Nanobody variants against a DinB family protein

The starting design is a 112-residue nanobody (VHH), modelled against a DinB family protein from Pseudomonadota.

Target sequence: MISPEYAQLLARYNRWMNDKMYAASEQLSDAERKADRGAFFKSIHSTLNHLVWGDAMWLARFTKGTALERSMPTTPGNVDVHAEWDALKAARIKLDDELMIWAGSLDAVWLASDFSWYSGLTKSTRNGPAWQSVTHMFNHQTHHRGQVTTLLVQQKIDLGATDLIMLPQQSDISAA

Starting nanobody: EVQLVESGGGLVQAGGSLRLSCVASGITLRNNVTAWYRQPPGNERDWVATIYKDLSLYADSVKGRFTVSRDNAKNTLYLQMNSLEPEDTATYYCWDQQGTIWGQGTLVTVSS

Predicted complex (target, then binder):
Amino acid sequence: MISPEYAQLLARYNRWMNDKMYAASEQLSDAERKADRGAFFKSIHSTLNHLVWGDAMWLARFTKGTALERSMPTTPGNVDVHAEWDALKAARIKLDDELMIWAGSLDAVWLASDFSWYSGLTKSTRNGPAWQSVTHMFNHQTHHRGQVTTLLVQQKIDLGATDLIMLPQQSDISAA
Amino acid sequence: EVQLVESGGGLVQAGGSLRLSCVASGITLRNNVTAWYRQPPGNERDWVATIYKDLSLYADSVKGRFTVSRDNAKNTLYLQMNSLEPEDTATYYCWDQQGTIWGQGTLVTVSS
């Protein structure tokens, strides 16, 4: 079981890490980002595309039928949703804002509730507590970000701090 | 008892501006996800804008023209609508994540 506050923390961490990771990736040329480096999704560019696809897929599942509903991705998870770097960056920024808002909307009742979603991989409907699927999305983020971090370090690009405990404190902007 | 009361609608010519208000009672908007929706005559309710803390998101059709904001001291959500078009004609509703209720809305009519 996880809390809404836990999910909100991980959404903030995801945004913070993506800001750094995309800034670091910007130091490479387009050809360097797209070069096959032997990673599971081959390149930095394609691994970043997979992260956008995965988050969009899960967010669509979590928001289906709610006021926050978004469209399901129409592309397969192993195809680059965004061939152009600038489009990929813009998509990541928008998606991180959407994830922050979605995490802010969570409550403990929904997180404990039964959650159903269709798996294209198993071609069947899956069921389980919503908090487990939310945990999977954040775990999936960190897993693939770790792959990108390795590729960047191999290109001698310094990403800076990655430890969650170094995340800057968040002020309540509504209290201003 | 949670209540959301929209106001500020009216008749306006294309290119004009309006400011909508949504006063909340029974709930505090400060750290909630809150949003504006609209329902054009004879159509489904459409998302317009969302605010959460320092983040704002907008539907593509209103981006650059509408601004969502919140006054925490007055527990009030605002929608500033500029450069209004006839396609913006709708009943406008506010929404809050905890309430999951809709008020009566406020009608905006944009004449050409």

Residues are numbered sequentially along each chain, not by an antibody scheme. Every structure and outcome here is computed, and none has been measured.

The nanobody sits across a target helix. Its Val33 (CDR1) and Thr50, Tyr52, Leu55 and Leu57 (CDR2) gather around the target's Ile101, and between them also reach Asp97, Glu98, Met100, Gly104 and Ser105. The binder's Gln97 (CDR3) meets that same serine. Along the target's C-terminal loop, binder Arg30 forms a salt bridge with Asp172, binder Asp54 rests against Ile173, and binder Arg30 and Asn72 hydrogen-bond to Ser174. The binder's Tyr37 and Trp95 touch Ala67 in another target loop.

Each variant is made from the best design so far, called the reference, and compared with it.

1. D54Y/L55T, both in CDR2, decreases predicted affinity. In the reference, binder Asp54 touches the target's Ile173, and binder Leu55 lies against the target's Met100 and Ile101. The variant cannot be placed reliably, so its contacts are unknown. Either the added aromatic bulk or the more polar, branched threonine could be responsible. The starting design remains the reference.

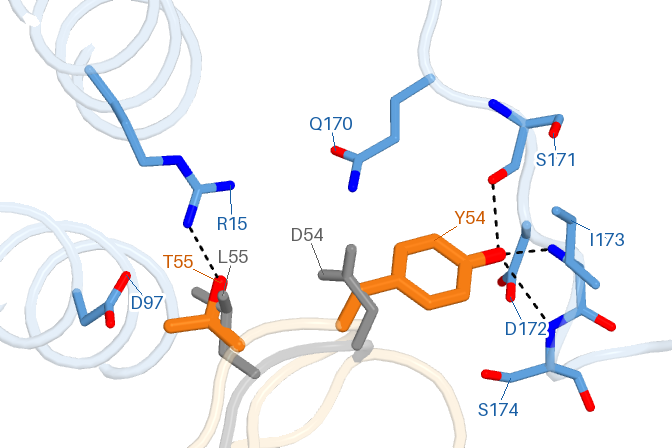
L55T and D54Y near target Arg15, Asp97 and Gln170 to Ser174, with old side chains in gray, new ones in orange and target residues in blue. Dashes in these pictures mark polar contacts in a single prediction; a bond that most other predictions lack is treated as absent in the text.

2. D54W scores below the reference and is dropped. Tryptophan replaces a small acid beside the target's Ile173 with a large neutral ring system, and the model finds no dependable binding position. Size or lost charge could account for this.

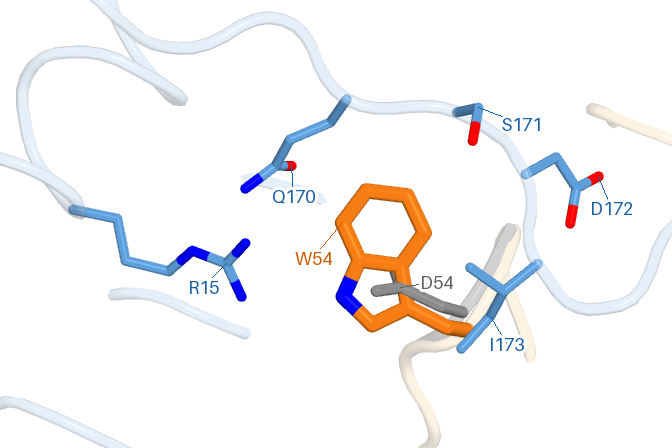
D54W with target Arg15 and Gln170 to Ile173.

3. With D54T, the modelled interaction gets weaker, and the edit is not kept. Again the placement is too uncertain to show what becomes of the contact with the target's Ile173. Threonine is close to aspartate in size, so bulk alone is an unlikely explanation at this position. Every replacement so far removes the carboxylate, which suggests that the charge matters.

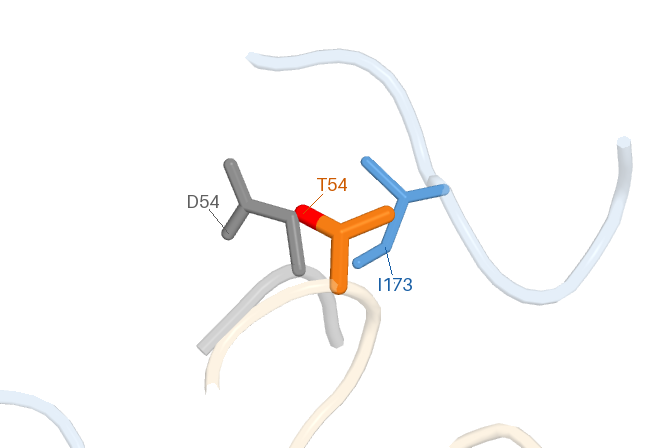
D54T beside target Ile173, with the variant laid onto the earlier design's pose.

4. Y52F/Q97V, in CDR2 and CDR3, is expected to hurt. Binder Tyr52 normally covers the target's Met100, Ile101 and Gly104, while binder Gln97 touches the target's Ser105. Both edits strip polar groups from side chains facing the helix, but without a trustworthy model of the complex their effects cannot be separated. Neither is retained.

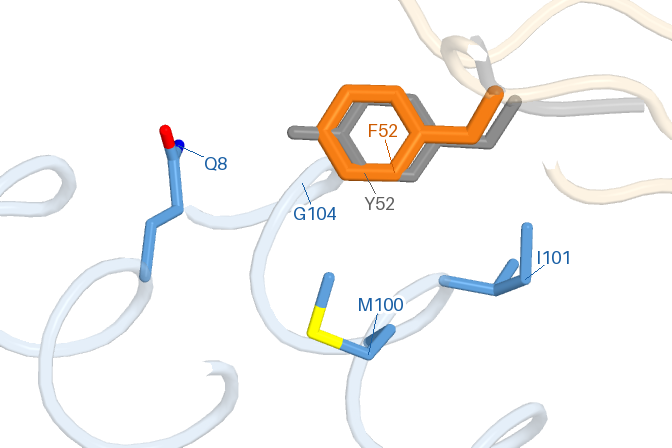
Y52F with target Gln8, Met100, Ile101 and Gly104.

5. L55A increases predicted affinity by a large margin. Binder Ala55 keeps leucine's contacts with the target's Met100 and Ile101 and adds the target's Asp97. Next door, binder Asp54 gains a salt bridge with the target's Arg15. A methyl group may let CDR2 settle closer to the helix, bringing these charges together. Some contacts go: binder Val33 leaves target Ile101, binder Leu57 leaves target Asp97, and binder Tyr37 loses its hydrogen bond to the target's Ala67 backbone. This variant becomes the reference.

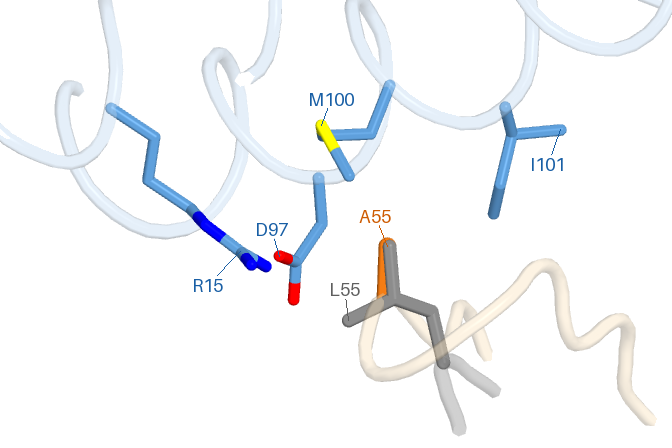
L55A with target Arg15, Asp97, Met100 and Ile101.

6. V33Q/T50L, in CDR1 and CDR2, scores far below the reference and is discarded. Binder Val33 had been lying against the target's Gly104 and Ser105, and binder Thr50 against the target's Ile101. The variant has no reliable placement. Both edits lengthen short, branched side chains next to the helix, so crowding is plausible, though neither can be blamed individually.

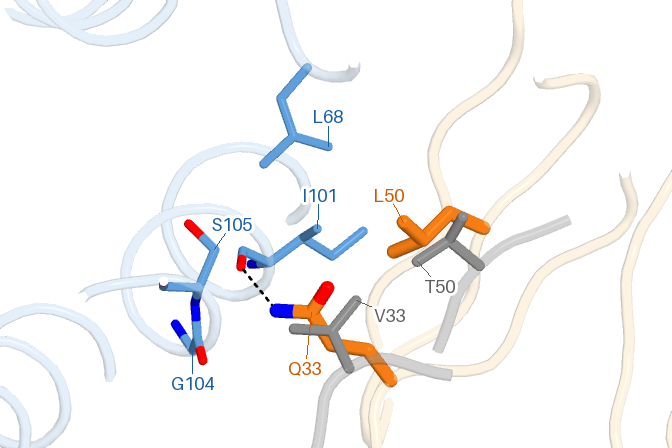
V33Q and T50L with target Leu68, Ile101, Gly104 and Ser105.

7. Y52F on its own leaves predicted affinity about the same. Binder Phe52 still covers the target's Ile101 and Gly104, exchanging Met100 for Gln8, while binder Arg30 loses its packing against target Asp172. The hydroxyl appears dispensable. This casts suspicion on Q97V in variant 4, although the reference has changed since then. Tyr52 stays.

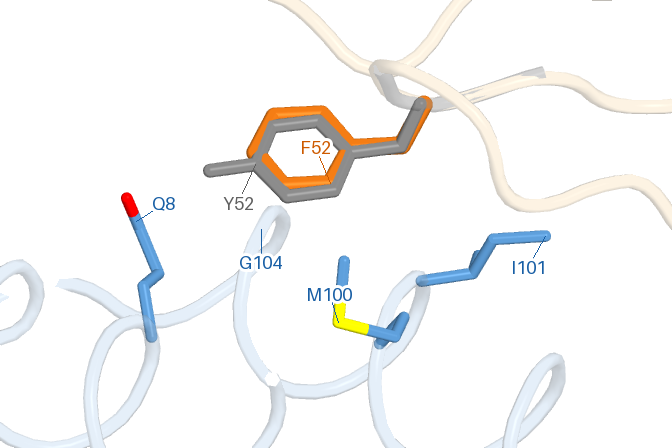
Y52F among target Gln8, Met100, Ile101 and Gly104.

8. For L57H/Q97S, in CDR2 and CDR3, the modelled interaction gets much weaker. In the reference, binder Leu57 lies along the target's Glu98 and Ile101, and binder Gln97 hydrogen-bonds to the backbone of target Gly104. Histidine may be a poorer partner for isoleucine, and serine may be too short to reach the helix, but the uncertain placement leaves both ideas unconfirmed. The pair is dropped.

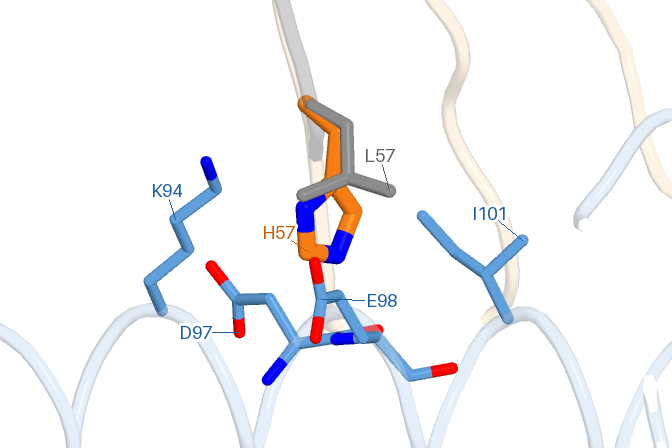
L57H with target Lys94, Asp97, Glu98 and Ile101, the variant laid onto the earlier design's pose.

9. Y52D/A55S, both in CDR2, is expected to hurt badly. The nanobody adopts a different pose, in which its Asp52 hydrogen-bonds to the target's Asn78 and its Ser55 has no consistent partner. The former tyrosine and alanine both covered the target's Met100 and Ile101. Making both polar probably removes the hydrophobic match that holds CDR2 there. The reference is unchanged.

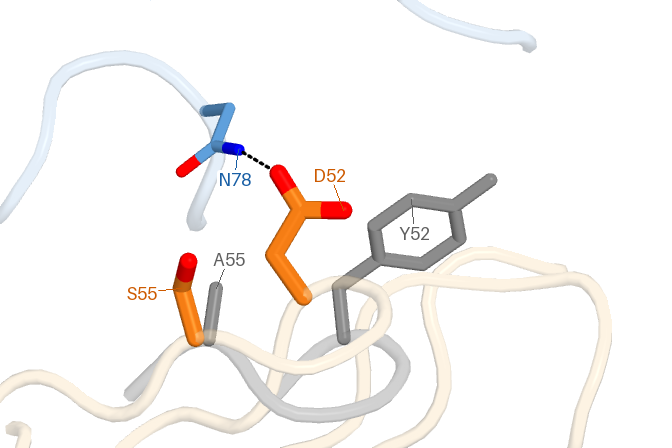
Y52D and A55S with target Asn78, the old binder laid onto the new pose.

10. K53L, in CDR2, scores above the reference. Binder Lys53 only grazed the target's Gln170, whereas Leu53 sits against both Gln170 and Met100. A nonpolar side chain likely suits the methionine better than a charged amine does. The gain comes even though binder Arg30 loses its salt bridge and packing with the target's Asp172. K53L joins L55A in the reference.

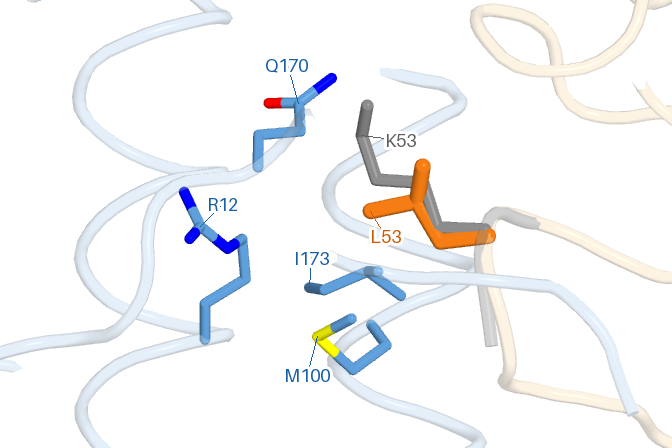
K53L with target Arg12, Met100, Gln170 and Ile173.

11. V33F, in CDR1, sharply decreases predicted affinity. Binder Val33 fits against the target's Gly104 and Ser105, and with phenylalanine there the model cannot settle on a binding position. Glycine lets a partner come close to the helix backbone, probably leaving too little room for a ring. That reading also fits the longer glutamine in variant 6. Valine is kept.

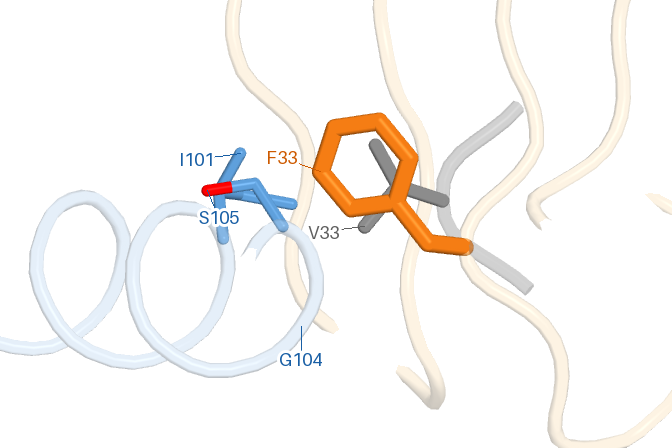
V33F with target Ile101, Gly104 and Ser105.

12. S56T/T100K, in CDR2 and CDR3, is expected to help. Binder Thr56 only brushes the target's Asp97 and Ile101, as serine did, and binder position 100 makes no lasting contact before or after. The changes lie elsewhere: binder Gln97 trades its hydrogen bond to the target's Gly104 backbone for packing and hydrogen bonds with Ser105, which binder Val33 no longer touches. The edited residues' own contacts do not explain the gain, and neither edit can take the credit. Both enter the reference.

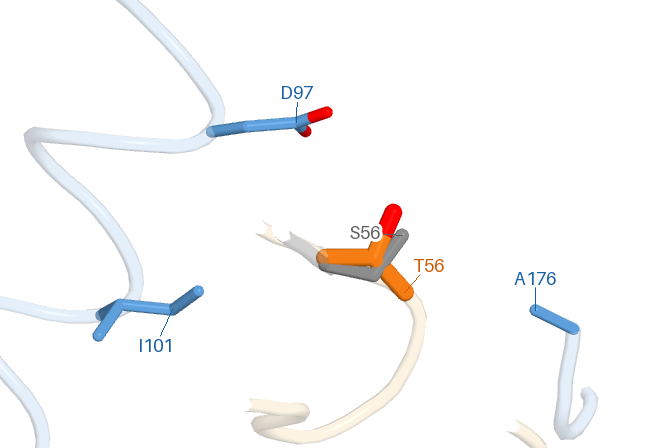
S56T with target Asp97, Ile101 and Ala176.

13. Q97I, in CDR3, scores about level with the reference. Binder Ile97 stays against the target's Ser105 but cannot make glutamine's hydrogen bonds to it. Meanwhile, binder Val33 regains that serine, and the binder's framework Arg70 forms a salt bridge with the target's Asp172. These gains may offset the lost bonds. The reference keeps Gln97.

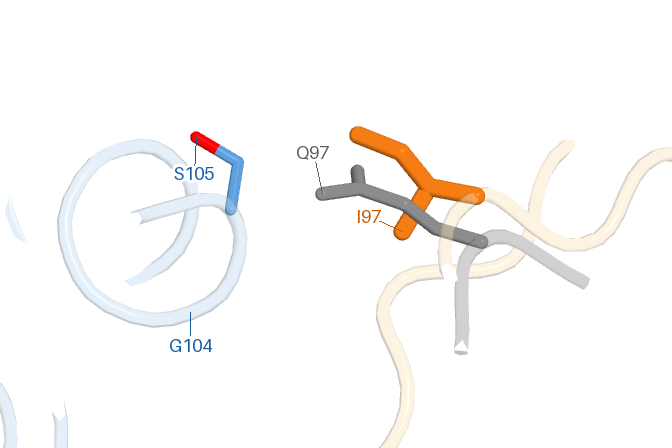
Q97I with target Gly104 and Ser105.

14. With V33F/L57Q, the modelled interaction is far weaker, and both edits are set aside. The reference has binder Val33 against the target's Gly104 and binder Leu57 against the target's Glu98 and Ile101, while the variant gives no credible placement. V33F alone already caused a large drop, so this says little about glutamine at position 57.

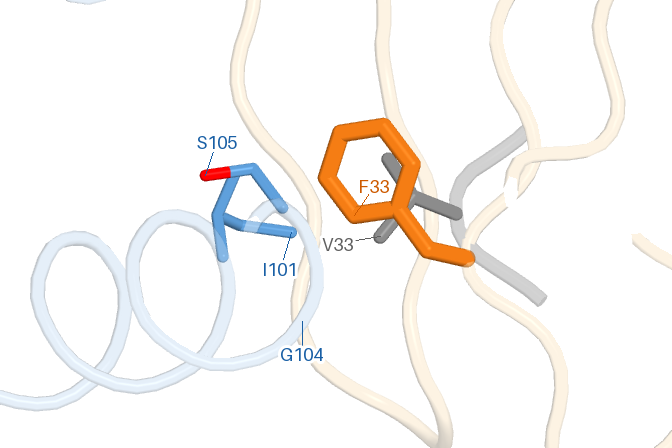
V33F beside target Ile101, Gly104 and Ser105.

15. Under N31F/Y52W, in CDR1 and CDR2, predicted affinity decreases. Binder Phe31 reaches the target's Gln170, where asparagine had no regular partner, and binder Leu53 picks up target Arg12. Binder Trp52 keeps the target's Met100 and Gly104 and adds Gln8, but loses Ile101. The larger ring may fit the helix less well, though the phenylalanine could equally be at fault. Neither edit is carried forward.

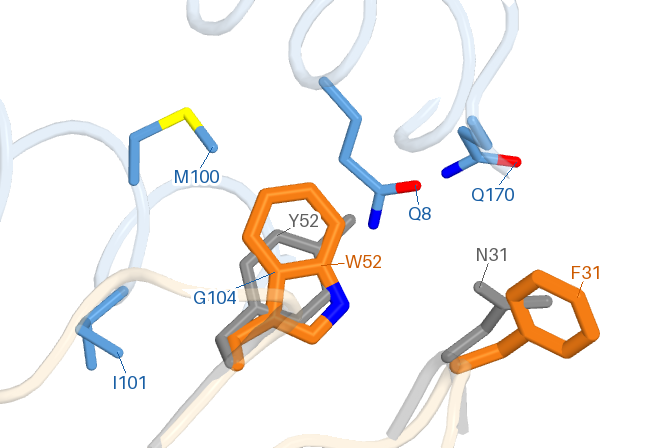
Y52W and N31F with target Gln8, Met100, Ile101, Gly104 and Gln170.

16. D54F scores below the reference. Binder Phe54 still touches the target's Ile173, but the salt bridge with target Arg15 is gone. Added contacts from binder Leu53 to the target's Arg12 and Met100 apparently do not compensate. Together with the tyrosine, tryptophan and threonine variants, this points to a preference for negative charge here. Asp54 stays.

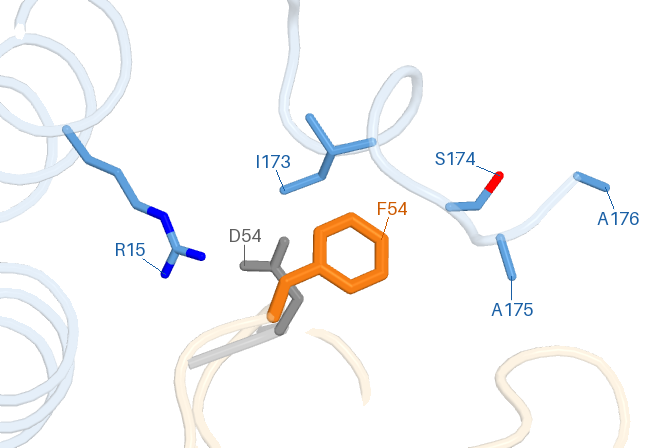
D54F with target Arg15 and Ile173 to Ala176.

17. I51V/Q97I, in CDR2 and CDR3, increases predicted affinity. Binder Val51 contacts the target's Ile173, where the larger isoleucine had no stable partner, and binder Leu53 gains a backbone-to-backbone hydrogen bond with that same residue. Binder Ile97 gives up the hydrogen bonds to target Ser105 but rests against it and Leu68, while binder Val33 recovers the target's Ile101 and Ser105. Since Q97I alone was neutral on this reference, the gain seems to need I51V, by itself or in combination. The smaller side chain may let the target's C-terminal loop lie closer to CDR2. Both edits are kept.

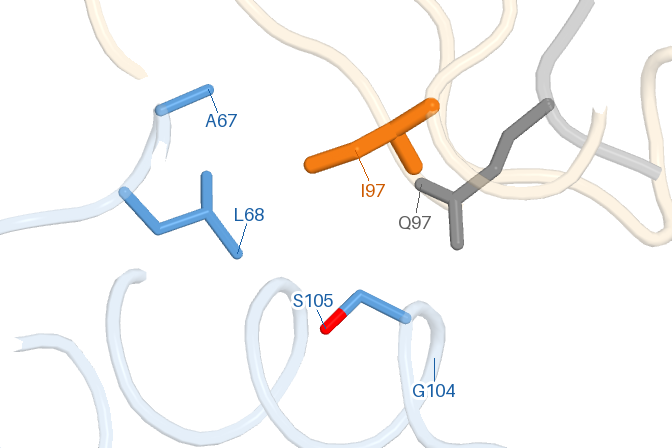
Q97I with target Ala67, Leu68, Gly104 and Ser105.

Variant 17 is the best design overall. It carries I51V/K53L/L55A/S56T/Q97I/T100K and scores far above the start, with a confidently predicted interface.

Final nanobody: EVQLVESGGGLVQAGGSLRLSCVASGITLRNNVTAWYRQPPGNERDWVATVYLDATLYADSVKGRFTVSRDNAKNTLYLQMNSLEPEDTATYYCWDIQGKIWGQGTLVTVSS

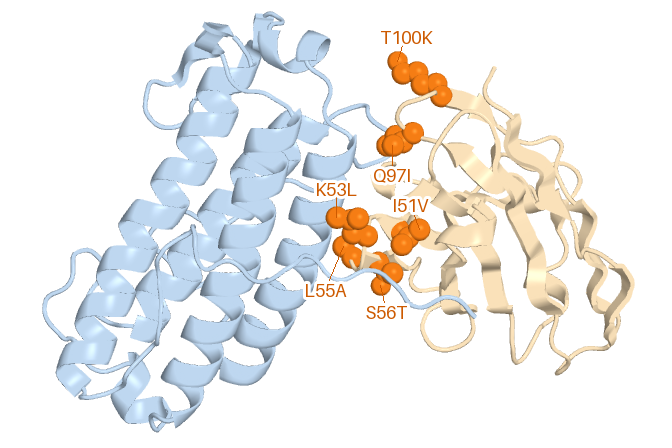
The whole final complex, with the target in pale blue, the binder in pale orange and side chains that differ from the start as orange spheres.

On the target helix around Met100, Ile101 and Gly104, the predictions favor a close, mostly nonpolar fit. That means a compact valine at binder position 33, tyrosine or phenylalanine at 52, and alanine rather than leucine at 55. Binder Thr50 and Leu57 complete the cover of Ile101, though each was changed only alongside another edit. Near the target's Ser105, binder position 97 accepts glutamine or isoleucine, and in the final model binder Gln98 hydrogen-bonds to the target's Gly104 backbone.

At the target's Arg15 and C-terminal loop, the predictions favor aspartate at binder position 54, which finally pairs with Arg15 and hydrogen-bonds to Gln170 and Ser171. Beside it they favor leucine over lysine at 53 and, at least alongside Ile97, valine at 51, with both meeting the target's Ile173. The binder's Arg30, Arg70 and Asn72 supply charged and polar partners for target Asp172, although no edit tests them.

The models argue against a bulky side chain at binder position 33, removing the acid at 54, and making 52 and 55 polar together. Extra aromatic bulk improves none of the variants that carry it, while two of the predicted gains come with a shortened CDR2 side chain.